Client: The starting design is a 66-residue minibinder against a thiamine pyrophosphate-binding protein from Chloroflexota.

The target sequence is MPSDQPVATGVSSEEIVSKLKNLGVDHVICIPDSYQKTLIARLTDDPDISFMIACTEDEAIGINAGLYIGGKNPVLVIQNNGIFASINTIKAIPLDAKIPTLMFVGQFQRDPMLPIEESKSRAVRMVEPTLETWGVPYYRIETPEDIGNIELGYKLAHDTLGPVAIIIGAPTI

The binder starts as GYYKLFLTLQKEMLKVLEEKESLSKEEKEIIKERINRVFGVLKKEAESETLAKTAEKIYKVFMENI

Structure prediction before any mutation:
């Protein structure tokens, strides 16, 4: 019998910000994403986090690299289409130059009642295969039980000195 | 490519030098490690001899003054 429950549920933006701050994240470079609207609002208002909006994902990756080189602990907040738009830059900077880069990727246009594989959105279906092809690890955040994947992803990015995506599977709350 | 990373590295090295008196010994060591690693990649991947020489000059100034 099919469930009335969504496949993915929104995860608390307050808990996401708490996890990031406990990890020592102090900067966020953002391309606006409606899927992460509440997360972005909390980050904008947090006095301990320097928040900025970039014009493109390629620029955001470069700014993230500069902040890292300068001793800061940045993360990116972007949309799923941003992976496609910036995949060559993801290779050229974090992969090739070995720069830890944690990317929160909103699954824009995903219907959270459906598995990713059944989404009508090509962008939703293609994000993970694209990341896999380019050798970029990722973790899904689909339920509150997945919140620990933020720490796992952060640690992996720093252990491997490379990019890791955190796939936000439902609009944050 | 690597041209934008080169410019980013230059900018951050100069910024760190400008702010060095406000940095702890621990912070300086973290920054030096990160710059050294990324500079190593830029030397290997530099598209031109001029770009590599410029990067080397700025790196030496940084290491002498940090």

How does it sit?

Consultant: Every structure and binding effect here is computed, not measured. Two binder helices lie across a largely helical patch of the target. From helix 1, Leu9 and Glu12 touch target Ile69. From helix 2, Ile31 rests on target Gly70, Ile35 and Val38 meet target Ile69, and Val41 covers target Ala97. Binder Arg34 and Arg37 hydrogen-bond to target Tyr68, among other partners, and binder Tyr2 to target Asp96.

Client: Binder Thr8, in helix 1, only grazes target Gly62, Ala65 and Gly66. Tell me if T8I compromises binding.

Consultant: No, predicted binding is intact, though no better, so the starting design remains the current lead. Ile8 settles against target Gly62 and Ala65, and binder Leu5 reaches target Ala97. The added nonpolar contact apparently counts for little.

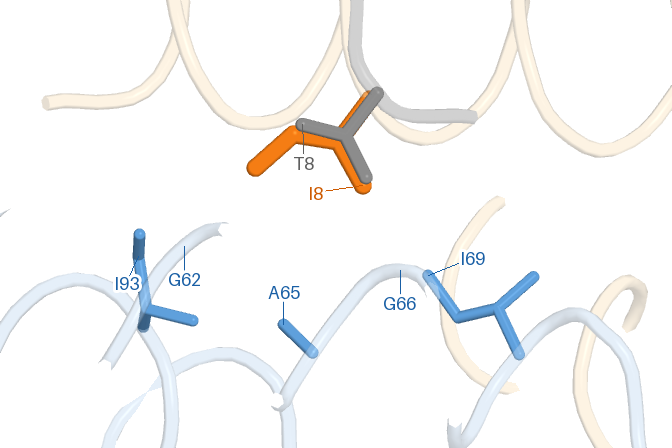
T8I near target Gly62, Ala65 and Gly66, with the old side chain gray, the new one orange and target residues blue. Only one of the repeated predictions is pictured each time, with dashes for its possible hydrogen bonds; only those that persist from model to model count as bonds in the text.

Client: Binder Glu12, in helix 1, lies against target Gly66 and Ile69. With E12M, does the binder become less sticky?

Consultant: Yes, it is predicted to be less sticky, so Glu12 stays. Methionine touches the same two residues, and the contacts don't explain the drop. Perhaps this spot suits a carboxylate that can face water.

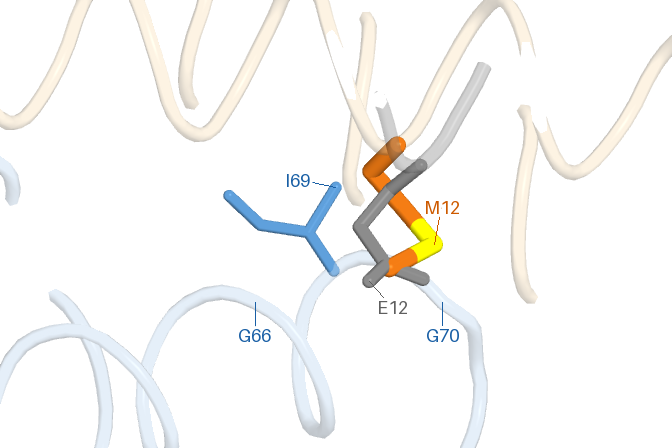
E12M beside target Gly66, Ile69 and Gly70.

Client: Binder Leu9, also in helix 1, leans on target Ile69. Is the L9G design worse at binding than the current lead?

Consultant: No, they are comparable in the predictions, and the swap is not kept. Gly9 skims target Gly62, Ile63 and Gly66. Binder Glu12 and Ile35 let go of target Ile69 while binder Met13 takes it up, which may offset the missing leucine.

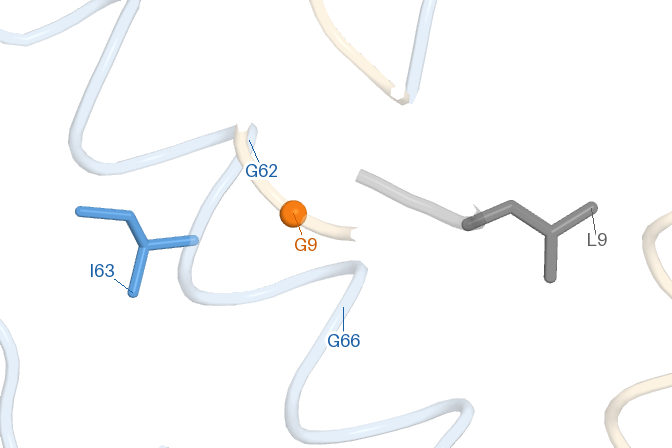
L9G near target Gly62, Ile63 and Gly66.

Client: Binder Ile31, in helix 2, rests on target Gly70. How does I31H compare with the current lead in affinity?

Consultant: Its predicted affinity falls short. His31 still covers target Gly70 and adds a hydrogen bond to the backbone of target Ile69, but the binder shifts and its Glu12 loses both packing partners. Glycine leaves the target backbone exposed, and isoleucine may fit that surface better than a polar ring.

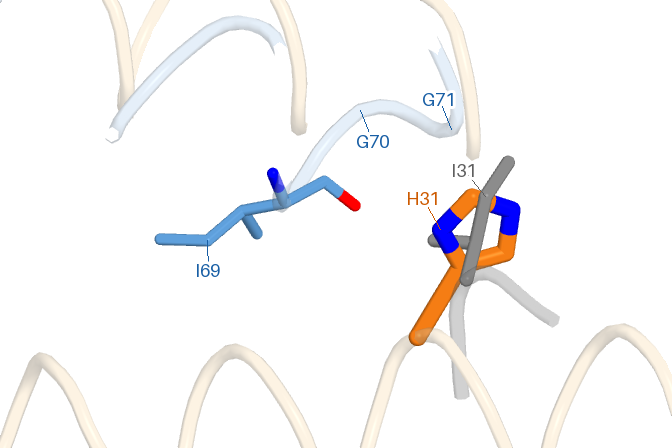
I31H beside target Ile69, Gly70 and Gly71.

Client: Along helix 2 from Ile31, binder Val38 touches target Ile69 and Ile99. What do I31L and V38A together do to the strength of the complex?

Consultant: They are predicted to weaken it greatly, and neither is kept. No reliable bound arrangement emerges, so there are no new contacts to read. Altering two nonpolar contacts may unseat the helix, but this design cannot apportion the blame.

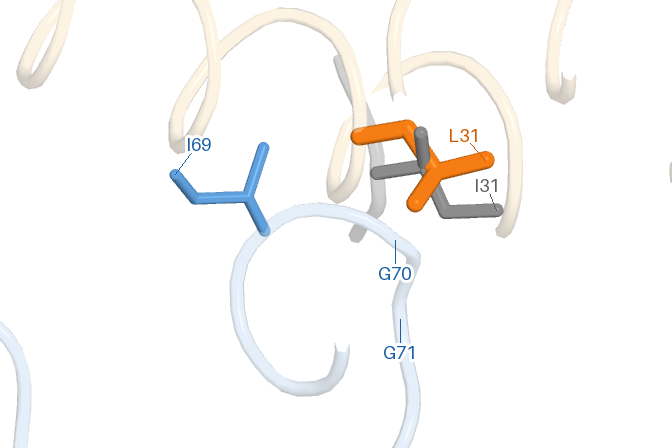
I31L with target Ile69, Gly70 and Gly71.

Client: Back to binder Glu12, against target Gly66 and Ile69. Tell me if E12H compromises binding.

Consultant: Yes, modelled binding is compromised. His12 touches target Gly66 and hydrogen-bonds to its backbone, but leaves target Ile69. Histidine and methionine both remove a negative charge, which may be their shared problem.

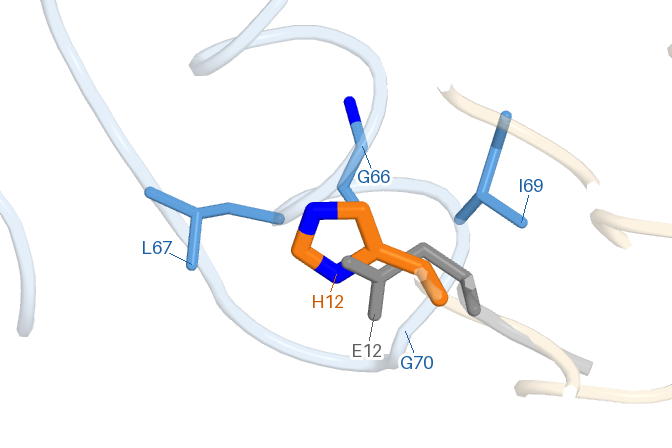
E12H near target Gly66, Leu67 and Ile69.

Client: Binder Leu51, in helix 3, has no lasting contact with the target. Does L51A make the binder less sticky?

Consultant: No, it is predicted to become stickier, and this design is now the current lead. Ala51 has no lasting contact either, but binder Thr8, Leu9 and Met13 gain contacts with target Gly62, Ala65 and Ile69, respectively, while binder Glu12 leaves Ile69. The effect looks indirect: a smaller side chain may let the helices settle differently.

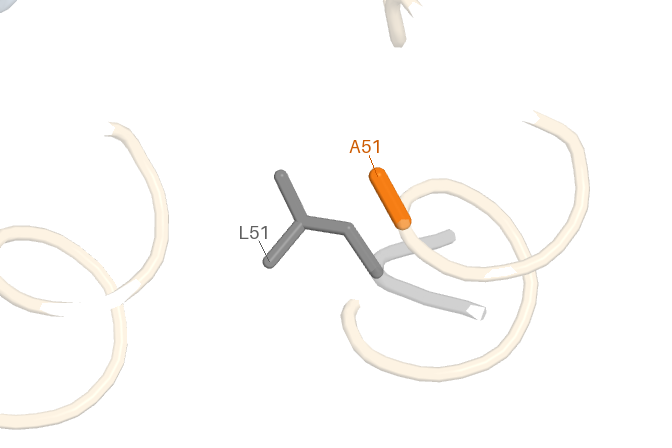
L51A, with no target residue close enough to be drawn.

Client: Binder Glu12 now rests on target Gly66, and binder Ile31 on target Gly70. Is a design with E12S and I31S worse at binding than the current lead?

Consultant: Yes, it is computed to be worse, and both swaps are dropped. The binder shifts, with Ser12 hydrogen-bonding to the target backbone at Gly62 and Ile63, and Ser31 at Ile69. Binder Glu27 forms a salt bridge with target Lys72 but nears the like-charged target Asp26. New polar bonds may not repay the cost of shedding water, though neither swap is isolated here.

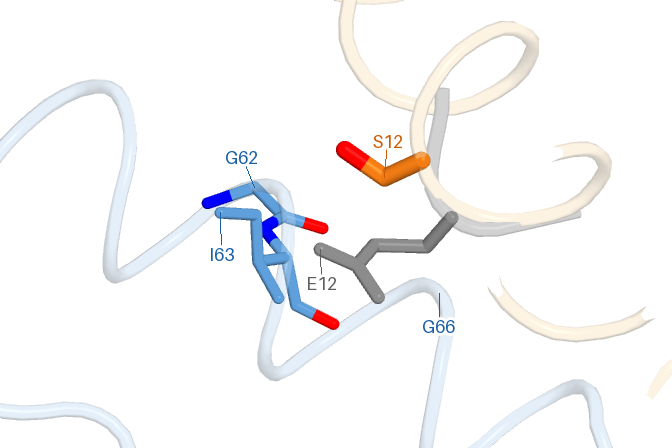
E12S beside target Gly62, Ile63 and Gly66.

Client: Binder Leu42, in helix 2, touches target Ala97. What does L42F do to the strength of the complex?

Consultant: It weakens the modelled complex. Phe42 finds no steady partner, and helix 1 rearranges its contacts, with binder Leu5 moving from target Ile93 to Ala97. The rigid ring may not fit where leucine does in this arrangement.

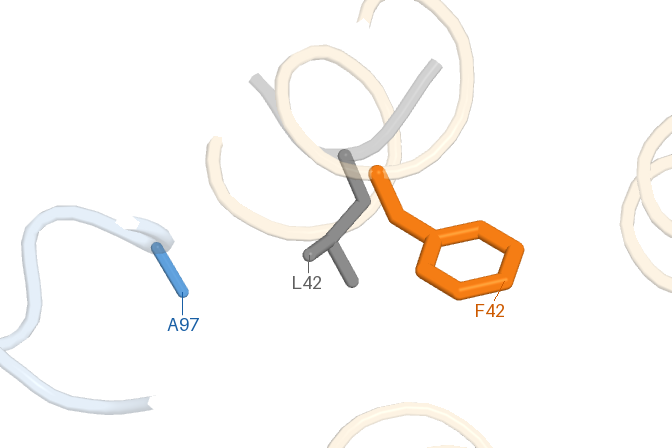
L42F near target Ala97.

Client: Binder Leu5 touches target Ile93. Binder Arg37, in helix 2, lies against target Tyr68 and Leu161 and hydrogen-bonds to Tyr68 and the backbone of target Lys98. How does L5F with R37W compare with the current lead in affinity?

Consultant: It falls far short in the predictions, with no trustworthy placement on the target. Tryptophan cannot reproduce arginine's spread of hydrogen bonds, a plausible cause, but the phenylalanine could contribute too.

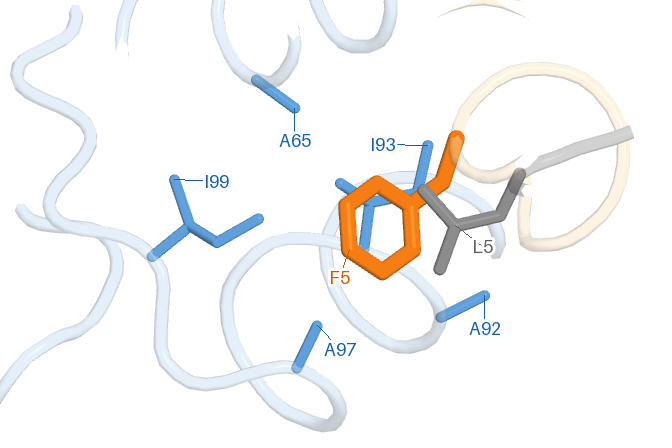
L5F with target Ala65, Ile93 and Ala97.

Client: Binder Ile31 still sits on target Gly70. Tell me if I31L alone compromises binding.

Consultant: Yes, predicted binding is severely compromised. Leu31 keeps that contact, but binder Ile35 loses target Ile69 and binder Leu9 loses target Ala65, while binder Lys4 gains a salt bridge with target Asp58. Leucine differs from isoleucine only in its branching, so shape probably matters here. This swap could account for the earlier result with V38A, leaving the alanine's effect unknown.

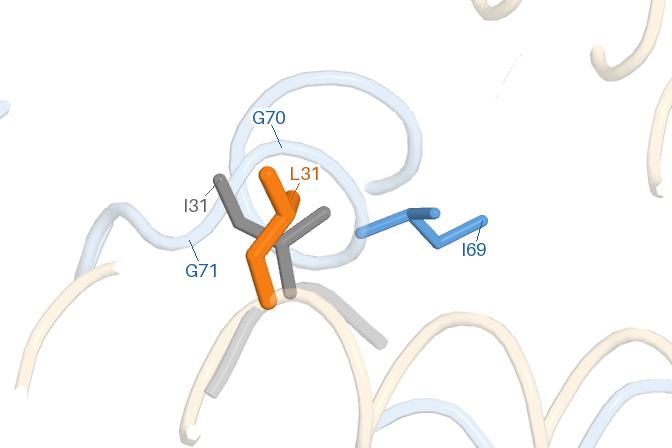
I31L beside target Ile69, Gly70 and Gly71.

Client: Binder Arg37 holds target Tyr68, Lys98 and Leu161. With R37L alone, is the binder less sticky?

Consultant: Yes, far less sticky by prediction, and no dependable bound structure appears. Leucine offers nonpolar surface but lacks arginine's reach, charge and side-chain hydrogen bonds. That suggests Arg37 anchors helix 2, and it stays.

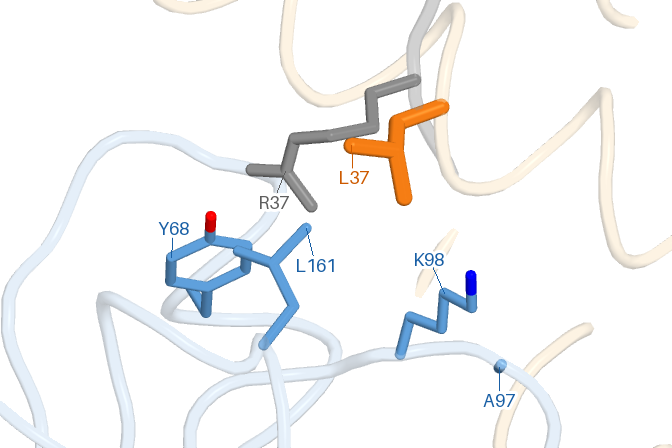
R37L with target Tyr68, Lys98 and Leu161.

Client: Binder Met13, in helix 1, touches target Ile69. Is M13F worse at binding than the current lead?

Consultant: Yes, its computed binding is worse. Phe13 makes no persistent contact, and binder Ile35 also loses target Ile69. A flexible methionine probably adapts to that branched side chain more easily than a ring does.

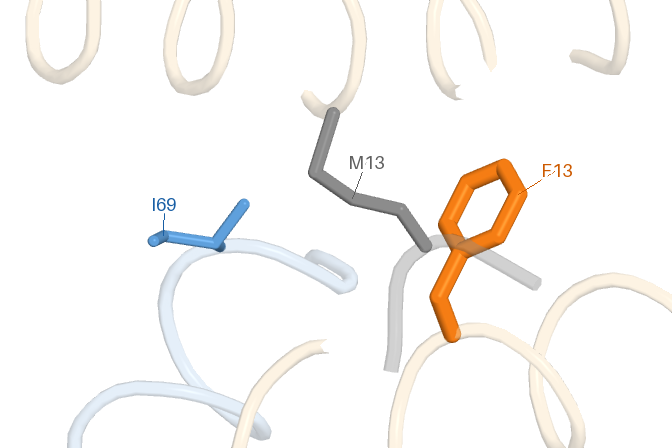
M13F near target Ile69.

Client: Binder Leu5, in helix 1, meets target Ile93. How does L5W compare with the current lead in affinity?

Consultant: Its expected affinity is lower, so the lead still carries only L51A. Trp5 spreads over target Ala65, Ile69, Ile93 and Ile99, but binder Leu9, Met13 and Val41 each lose a contact. The large ring seems to gain its surface at its neighbours' expense.

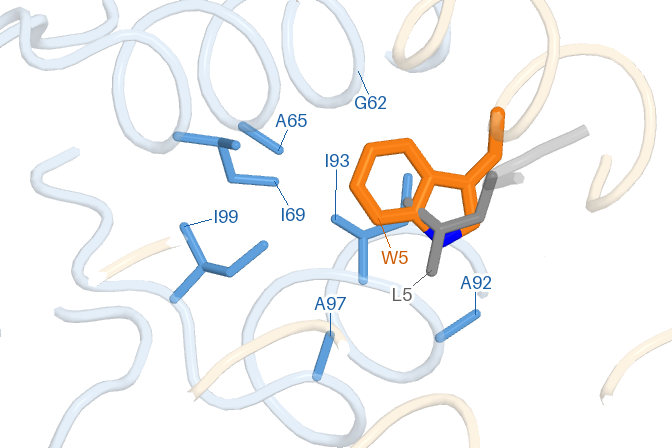
L5W among target Ala65, Ile69, Ile93 and Ile99.

Client: Binder Glu27 in helix 2 and Ala46 in the following loop have no steady target partners. What do E27K and A46P do to the strength of the complex?

Consultant: They greatly strengthen it in the predictions, and both join L51A in the current lead. Lys27 just brushes target Gly71 and Pro46 has no steady contact, but the binder shifts. Its Leu5, Thr8 and Leu9 lose contacts, its Val41 gains target Asp96, and its Glu45 forms a salt bridge with target Lys91, though close to the like-charged Asp96. Proline may stiffen the loop, and lysine may improve the local charge balance, but neither can be credited alone.

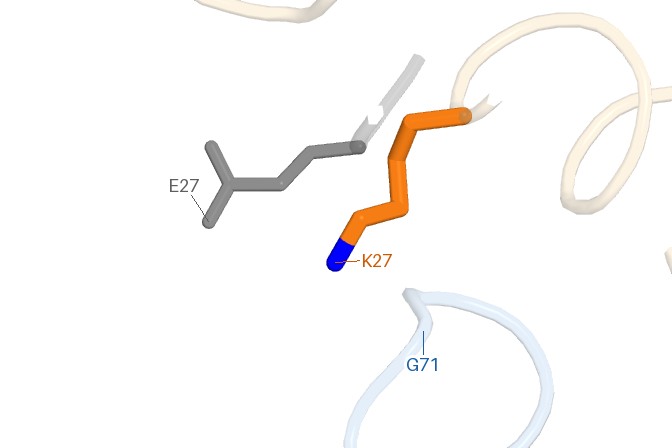
E27K near target Gly71.

Client: In helix 2, binder Ile35 now only grazes target Ile69, and binder Leu42 target Ile93. Tell me if I35M with L42W compromises binding.

Consultant: No, predicted binding is about the same, and the lead is unchanged. Met35 still grazes target Ile69, Trp42 meets target Ala97, and binder Arg34 gains hydrogen bonds to target Lys72 and Asn73. However, binder Val41 loses target Asp96 and Ala97, and the salt bridge from binder Glu45 goes. Gains and losses seem to cancel.

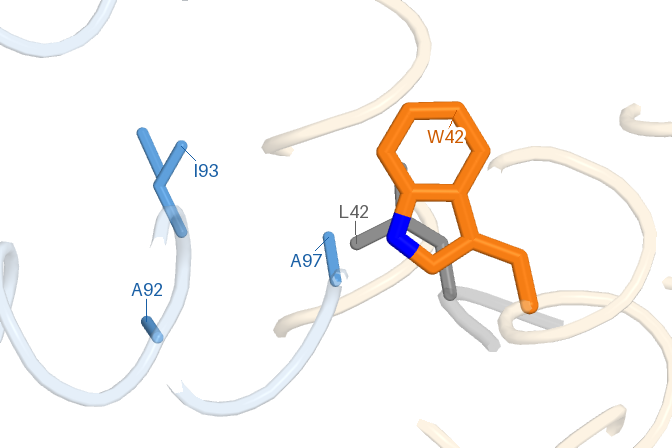
L42W beside target Ala92, Ile93 and Ala97.

Client: Binder Ile31 now covers target Gly70 and Gly71, and binder Phe62, in helix 3, lies on target Ile69 and Gly70. With I31Y and F62S, is the binder less sticky?

Consultant: Yes, it is modelled as less sticky, so neither is kept. Tyr31 covers the same glycines and Ser62 touches target Gly66 and Ile69, while binder Ile58 and Asn65 change partners. Losing either isoleucine's shape or phenylalanine's broad surface could be responsible.

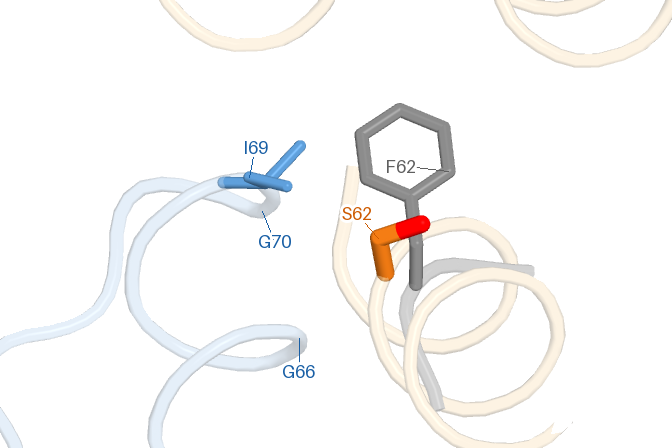
F62S near target Gly66, Ile69 and Gly70.

Client: Binder Ser48, in the loop before helix 3, makes no regular target contact. Is S48N worse at binding than the current lead?

Consultant: No, it is predicted to bind better and becomes the current lead. Asn48 only skims target Ala92, binder Ile58 gains target Ile93, and binder Glu45 loses its salt bridge with target Lys91. The loop may seat helix 3 better, although the contacts offer only a partial explanation.

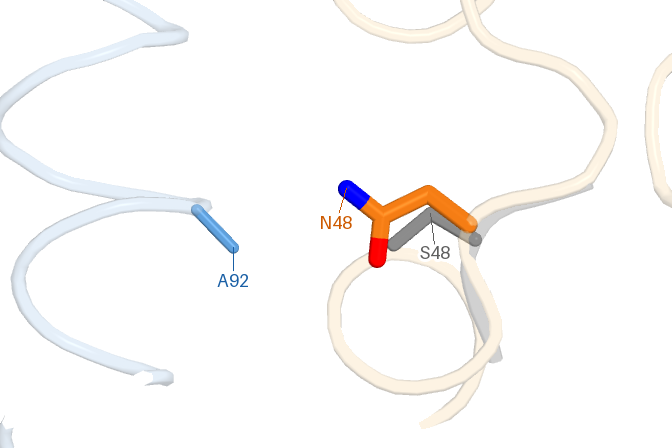
S48N near target Ala92.

Client: Which design is best overall?

Consultant: The one carrying E27K, A46P, S48N and L51A, which is predicted to bind far better than the start and has a confidently modelled interface.

Its sequence is GYYKLFLTLQKEMLKVLEEKESLSKEKKEIIKERINRVFGVLKKEPENETAAKTAEKIYKVFMENI

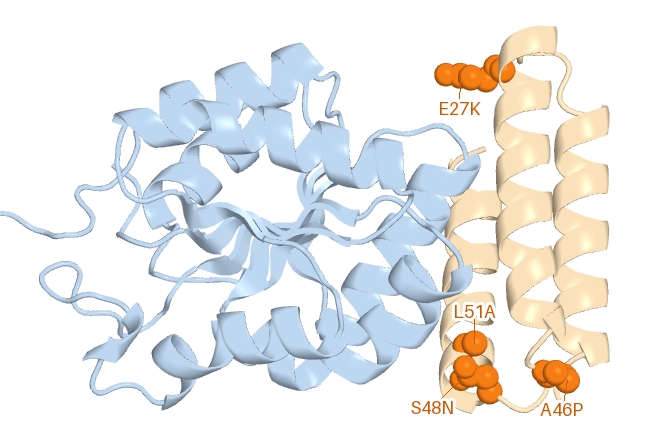
The whole final complex, with the target pale blue, the binder pale orange and side chains that differ from the start as orange spheres.

Client: What does this target want from a binder?

Consultant: The predictions favor close nonpolar cover of the glycine-rich target stretch from Gly62 to Gly71, along with target Ile93, Ala97 and Ile99. In the best design, helices 2 and 3 provide it. On binder helix 2, that means isoleucine at 31 over target Gly70 and Gly71, compact valines at 38 and 41 by target Ala97, and arginines at 34 and 37 bonding to target Tyr68, with Arg37 also reaching the backbone of target Lys98.

On binder helix 3, nonpolar Ile58, Val61 and Phe62 cover the glycine-rich stretch, Thr54 meets target Ile93, Thr50 hydrogen-bonds to target Asn88, and Lys57 pairs with target Glu59. Those roles rest on modelled contacts, since no swap isolates them.

The predictions also favor binder Ala51, Asn48, and Lys27 together with Pro46, all with little or no direct contact. They disfavor replacing binder Ile31 or Arg37, even with leucine. In the earlier arrangement, they also disfavor replacing binder Glu12 or putting bulky rings at binder positions 5, 13 and 42, though tryptophan at 42 is tolerated later alongside I35M. Above all, they argue against adding a hydrogen bond or a larger side chain at the cost of the surrounding fit.